A binder for the ribosome maturation factor RimM from Gammaproteobacteria faces a chemically mixed surface, with hydrophobic side chains on strands and loops lying among charged groups and exposed backbone. The problem is to cover the greasy parts without stranding polar atoms that give up their water. Every structure and binding effect here is computed rather than measured.

The target sequence: MDALTSDWIRLGSIVGVHGVQGWIKVFSDTSPPQQILDYQPWLVGKVPTGRLLEVRASRCQGKKVQVALTGIDNRDQAEVLVGSDIFIEKSALPQLSIGEFYWHELIGLTVVNASDQILGSVASLMETGANDVLVVKGNDNSIDSRERLIPYVEERVVKRVDLTAGRLVVDWLEEF

The starting 70-residue minibinder: MKRRRESEDDDARRALRDDLREVYRRLRELLEQRKHRGGPARKPTSDENSVLSALIELMILLNQRFRRRQ

This is the structural model for those sequences.
């Protein structure tokens, strides 16, 4: 593992065990939750000393993600992993279509509206089951200190995402 | 000093802003109710998803309507 290429992204955590054959319950930070299964291998534990494990089987029901990992074949082995974080290397991320962005790319961007007013920066996202919602918090550079909930709806609300400039342009009035 | 029309427009903008803030409050409440807090995890229902979608759509429509009153 090359330390210069070992940038890791946390995608979830192991929150429990299921059954006696080594299955685990996963809390996924991805949207949708099953997207975590598109990435392998998982670094389970701490960066960089965790265990690299591959998913051999999975089951998703609604937002519940259950996984069997290669080499984890019984309840005792699975229980050792509970509480561990799940990471992947950034190089394992698939290349997105033009206009698609991961949540970690959006967090920290400066949010500017069509009137060139700075509304704040993206502090987090909230999953609603429909569109995600940007949680935008004001700071010393913004027009006020308010928290705003701005729906992430491309074209109607989010007009442009400029990762190079660190800006997210929205069609959103300062009053909202 | 203020004309009647201007004062009514200011009141209308304040009312729209207050409506949006109530929508924000309700949206945040529903999202917090989904979190597990020491009890069994509660599955979202189609009715809950419909309410969240309606709140998001209302947020967008309020924002758009406010622009047209310029």
């Amino acid at each position: 593992m090359d330390a210069l290429t070992s940038d890791w992204i946390r995608l979830g955590s192991i929150v429990g065990v299921h059954g006696v054959q080594g299955w685990i319950k996963v809390f996924s930070d991805t949207s949708p939750p099953q997207q975590i299964l598109d990435y392998q291998p998982w670094l389970v534990g701490k960066v960089p000393t965790g265990r690299l494990l591959e998913v051999r089987a999975s089951r998703c029901q609604g937002k519940k993600v259950q996984v069997a990992l290669t080499g984890i074949d019984n309840r005792d082995q699975a229980e050792v992993l509970v509480g561990s974080d799940i990471f992947i290397e950034k190089s394992a991320l698939p290349q997105l279509s033009i206009g698609e962005f991961y949540w970690h790319e959006l967090i920290g961007l400066t949010v500017v509206n069509a009137s060139d007013q700075i509304l704040g920066s993206v502090a987090s996202l909230m999953e609603t089951g429909a569109n995600d919602v940007l949680v935008v918090k004001g700071n010393d550079n913004s027009i006020d200190s308010r928290e705003r909930l701005i729906p992430y709806v491309e074209e109607r609300v989010v007009k442009r995402v400029d990762l190079t400039a660190g800006r997210l342009v929205v069609d959103w009035l300062e009053e909202f | 000093m203020k004309r009647r029309r201007e004062s009514e427009d200011d009141d209308a903008r304040r009312a729209l802003r207050d409506d949006l803030r109530e929508v924000y409050r309700r949206l945040r409440e529903l999202l917090e109710q989904r979190k597990h807090r020491g009890g069994p995890a509660r599955k979202p229902t189609s009715d809950e998803n419909s309410v969240l979608s309606a709140l998001i759509e209302l947020m967008i429509l309020l924002n758009q309507r406010f622009r047209r009153r310029q």

Each design edits the parent sequence, the best so far, and is compared with it. The starting binder has no reliably predicted binding mode.

Arg17→Gln + Phe66→Tyr ranks level with the parent sequence. The edits remove a charge from the binder's first helix and add a hydroxyl to its second, and the placement on RimM remains uncertain.

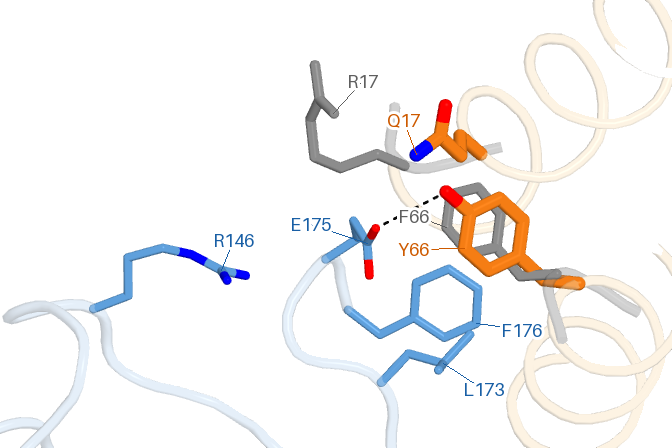
Arg17→Gln + Phe66→Tyr near target Arg146, Leu173, Glu175 and Phe176, with old side chains gray, new ones orange and target residues blue. Only one of the repeated predictions is pictured each time, with dashes for its possible hydrogen bonds; a bond that most other predictions lack is treated as absent in the text.

Ile56→Arg + Asn63→Ala ranks worse. The second helix trades a hydrophobe for a long cation and loses an amide, but without a dependable pose, contacts cannot explain the decline.

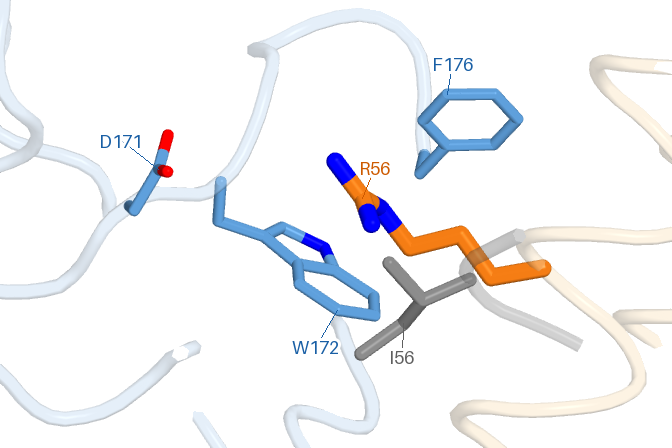
Ile56→Arg, with the old binder laid onto the new pose, and target Asp171, Trp172 and Phe176.

With Ser53→Ala + Leu62→Asn, the ranking holds steady. One position on the second helix loses polarity and another gains it, and no clear binding mode emerges.

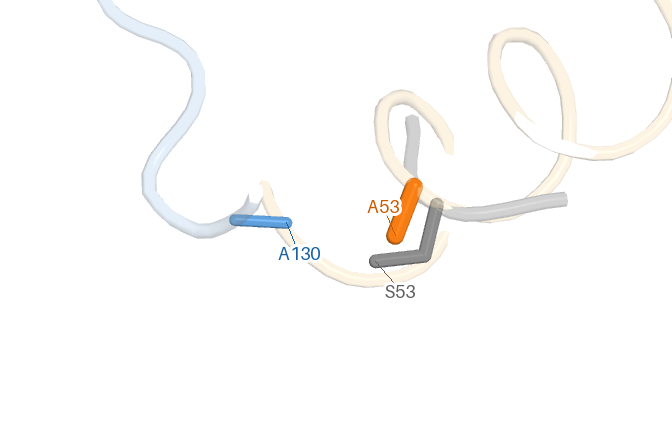
Ser53→Ala with target Ala130.

Arg17→Ile + Ile60→Tyr makes no real difference. A hydrophobe on the first helix and an aromatic ring on the second leave the docking unresolved.

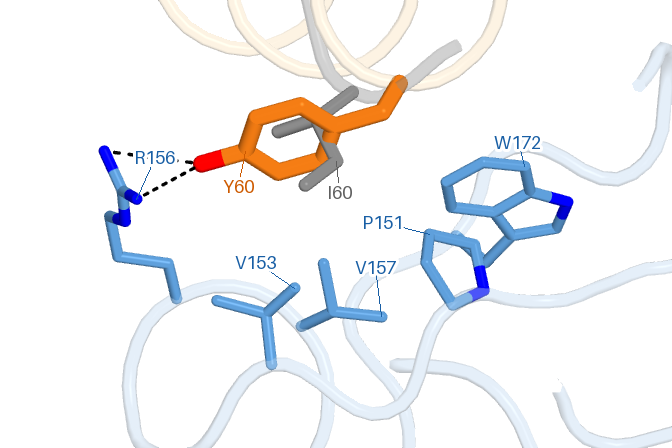
Ile60→Tyr with target Pro151, Val153, Arg156, Val157 and Trp172.

Gln70→Arg ranks about the same. It adds positive charge at the binder's C-terminus, but the model still cannot place the binder with confidence.

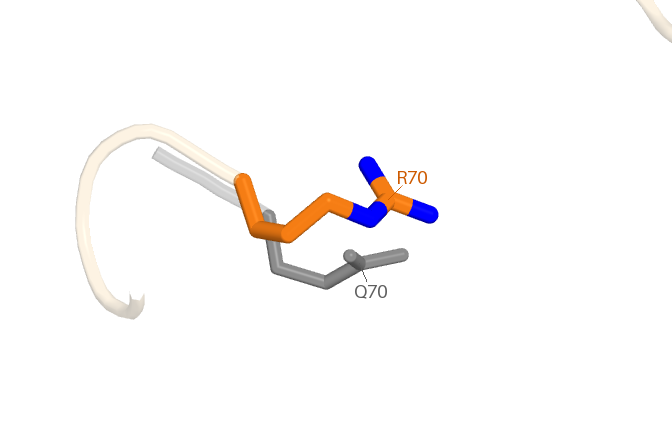
Gln70→Arg, with no target residue close enough to draw.

Leu31→Met leaves the ranking unchanged. This more flexible hydrophobe on the first helix does not settle the pose, and the starting binder remains the parent sequence.

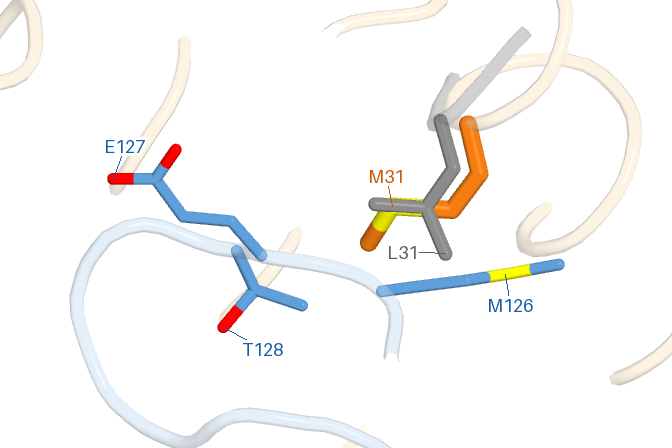
Leu31→Met, with the old binder laid onto the new pose, and target Met126, Glu127 and Thr128.

Phe66→Leu ranks far better and becomes the parent sequence. A credible pose appears, with Leu66 resting against Leu173 in the target's C-terminal loop. The smaller aliphatic side chain may fit where a rigid ring does not, which would also agree with the lack of progress when tyrosine was tried here alongside Gln17.

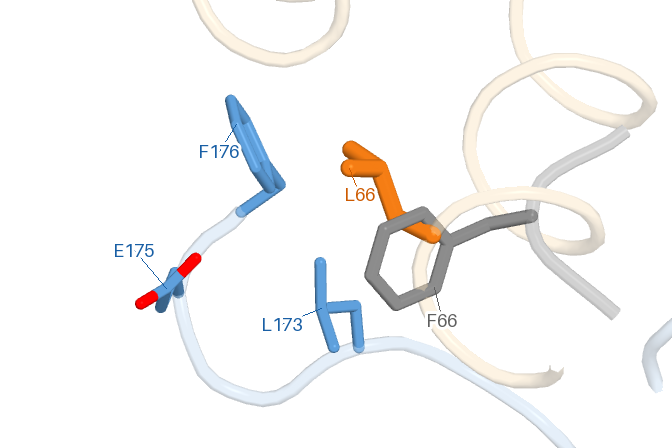
Phe66→Leu with target Leu173, Glu175 and Phe176.

Leu20→Phe ranks alongside the parent sequence and is not kept. On the first helix, Leu20 touches target Phe176, while the new ring also reaches Trp172. Binder Ile56 and Asn63 gain contacts, but Arg17 and Arg21 leave target Phe176, and binder Tyr24 loses a hydrogen bond to the backbone of target Leu149. Gains and losses may cancel.

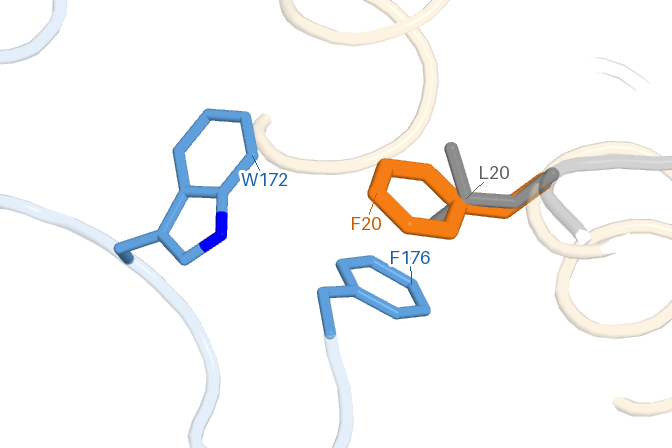
Leu20→Phe with target Trp172 and Phe176.

Glu32→Arg + Arg67→Lys is expected to reduce affinity. Neither residue at binder position 32 holds a lasting contact. On the second helix, Lys67 retains arginine's salt bridge to target Asp171 and its packing with Leu173, but loses the packing and backbone hydrogen bond with Trp172. Arginine's broad guanidinium group may offer more than charge, although the paired edits cannot be separated.

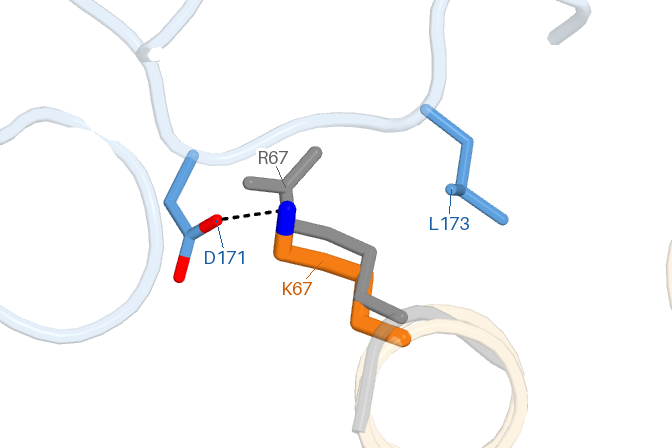
Arg67→Lys, with the old binder laid onto the new pose, and target Asp171 and Leu173.

Leu20→Phe + Gln64→Glu ranks better, and both edits carry forward. Phe20 again spans target Trp172 and Phe176. On the second helix, Gln64 only grazes target Arg156, whereas Glu64 forms a salt bridge with it. Since Phe20 alone made no difference, the new charge pair probably tips the balance, though it may need Phe20 to do so.

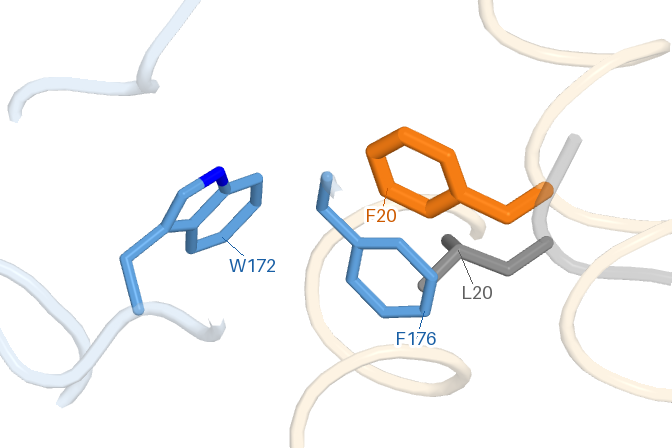
Leu20→Phe with target Trp172 and Phe176.

Lys35→Gln + Ile56→Gln produces no clear change, so the parent sequence stays. Ile56 packs against target Thr128, Val133 and Pro151. Gln56 keeps the Val133 and Pro151 contacts and hydrogen-bonds to Thr128 and the Asn131 backbone. On the first helix, however, Gln35 merely brushes target Pro32 and Met126, where Lys35 lay firmly against Met126. That loss may offset the polar gains.

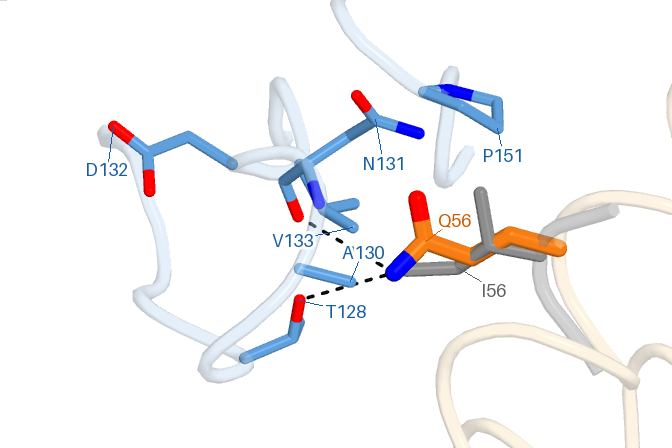
Ile56→Gln with target Thr128, Asn131, Val133 and Pro151.

His36→Arg + Asn49→Ile is expected to enhance affinity and joins the parent sequence. Binder position 36 has no persistent partner before or after. Early in the second helix, Asn49 skims target Thr128 and Gly129, while Ile49 settles onto Gly129. Glycine leaves its backbone open to a nonpolar neighbour, a plausible source of the gain, but neither edit is tested alone.

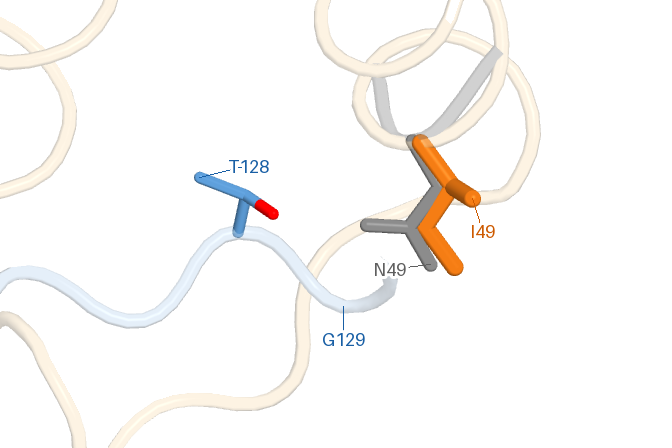
Asn49→Ile, with the old binder laid onto the new pose, and target Thr128 and Gly129.

Lys35→Gln + Ile56→Gln, applied to this new parent sequence, ranks better and is kept. Gln56 again replaces purely nonpolar contact with hydrogen bonds to target Thr128 and the Asn131 backbone. This time Lys35 starts with only a faint touch on Met126, and Gln35 packs against both Ile9 and Met126. Binder Tyr24 gains a hydrogen bond to target Glu147, and binder Arg28 a salt bridge to Asp2, though binder Met59 and Ile60 shed some packing. The value of these edits evidently depends on the surrounding sequence, perhaps through how the first helix sits.

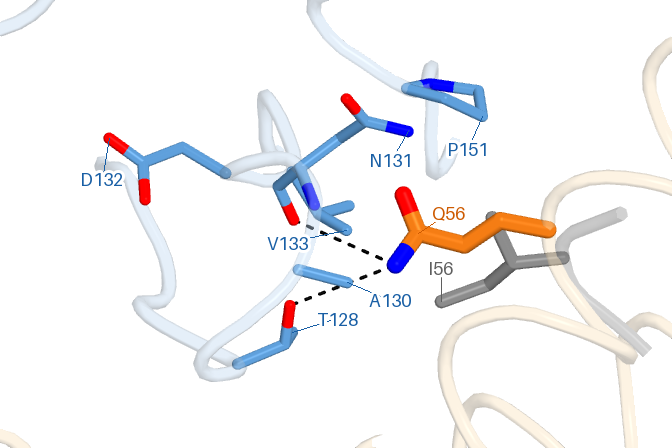
Ile56→Gln with target Thr128, Asn131, Val133 and Pro151.

Gln70→Arg leaves the ranking where it was and is set aside. Gln70 hardly reaches target Leu173 and Glu175, while Arg70 lies against Leu173 and forms salt bridges with Glu174 and Glu175. Charge pairs at a mobile, solvent-exposed chain end may barely repay the cost of ordering it.

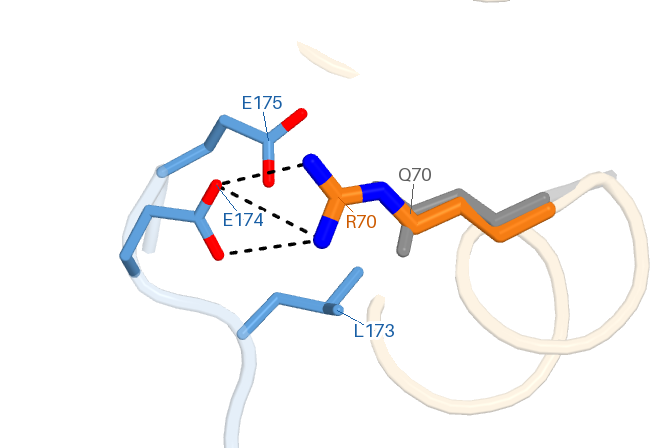
Gln70→Arg with target Leu173, Glu174 and Glu175.

Arg34→Lys + Pro40→Val ranks worse. Binder Arg34 grips target Glu127 through packing, a salt bridge and a backbone hydrogen bond, and Pro40, in the loop between the helices, rests on target Leu93 and Leu96. Neither replacement keeps a stable contact. The pose shifts, breaking the Tyr24 hydrogen bond to Glu147 and the Arg28 salt bridge to Asp2. The loss of the guanidinium group, of proline's rigidity, or of both could be responsible.

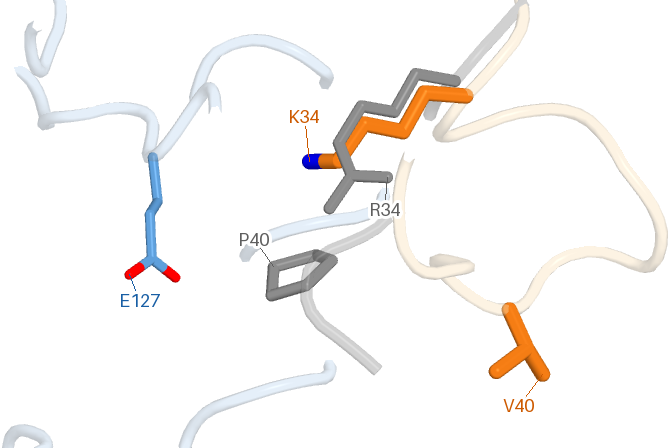
Arg34→Lys + Pro40→Val, with the old binder laid onto the new pose, and target Glu127.

Leu62→Asn has little effect on the ranking and is not adopted. Both side chains only graze target Phe176 from the second helix, so this position seems peripheral enough to accept either chemistry.

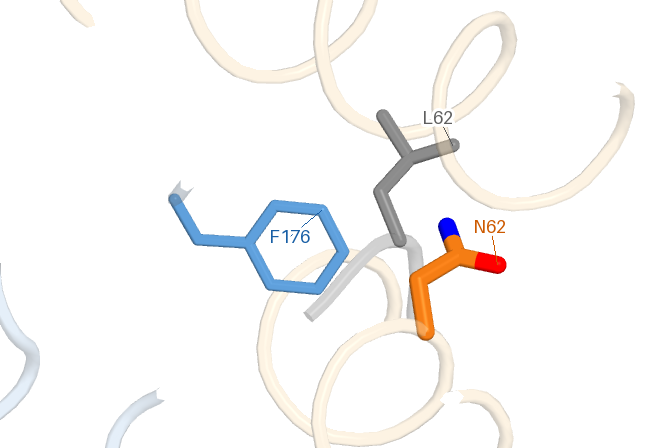
Leu62→Asn with target Phe176.

Arg17→Tyr + Leu31→Ala is expected to reduce affinity sharply. Tyr17 exchanges arginine's salt bridge with target Glu175 for packing against Glu175 and Phe176. Leu31 covers target Met126, Val133 and Leu149, but the short alanine reaches only Met126. The binder moves, and its Arg28 loses hold of target Asp2 and Leu4. A gap over the hydrophobic strands is a likely cause, though the lost charge pair may share the blame.

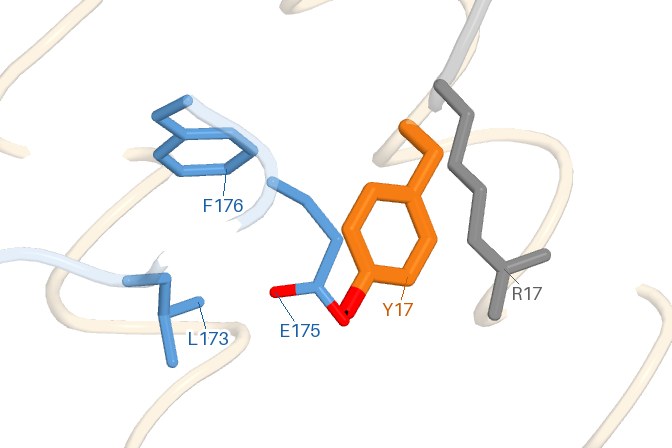
Arg17→Tyr with target Leu173, Glu175 and Phe176.

The best design overall carries Leu20→Phe + Lys35→Gln + His36→Arg + Asn49→Ile + Ile56→Gln + Gln64→Glu + Phe66→Leu. It ranks far better than the start and has a confidently predicted interface.

Its sequence: MKRRRESEDDDARRALRDDFREVYRRLRELLEQRQRRGGPARKPTSDEISVLSALQELMILLNERLRRRQ

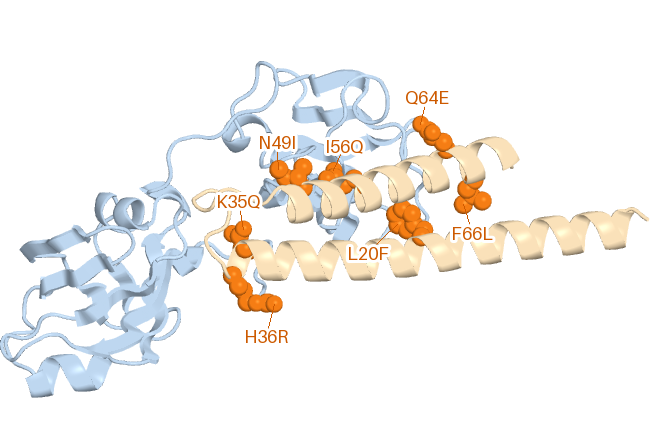
The whole final complex, with the target pale blue, the binder pale orange and side chains that differ from the start as orange spheres.

The predictions favor a binder that covers both the target's C-terminal loop and its hydrophobic strands. At the loop, the clearest preference is leucine over phenylalanine at binder position 66, against target Leu173 and Phe176. Binder Phe20, Met59 and Ile60 cover target Trp172, while binder Asn63 hydrogen-bonds to the nearby backbone. Over target Met126, Val133 and Leu149, the model places a full-sized hydrophobe, binder Leu31, with Leu27 also on Leu149. Around the target's 128–131 loop, it favors nonpolar Ile49 together with a hydrogen-bonding amide, Gln56, the latter accompanied by Gln35.

Complementary charges complete the modelled interface: binder Glu57 and Glu64 face target Arg156, and binder arginines 17, 28, 34 and 67 meet Glu175, Asp2 and Glu147, Glu127, and Asp171, respectively. Designs that swap Arg34 or Arg67 for lysine, replace Pro40, shrink Leu31, or put arginine at 56 and alanine at 63 all rank worse, so these changes are best avoided, although each was tested only in a pair. Edits at peripheral positions 62 and 70 bring no predicted benefit, even when they add salt bridges.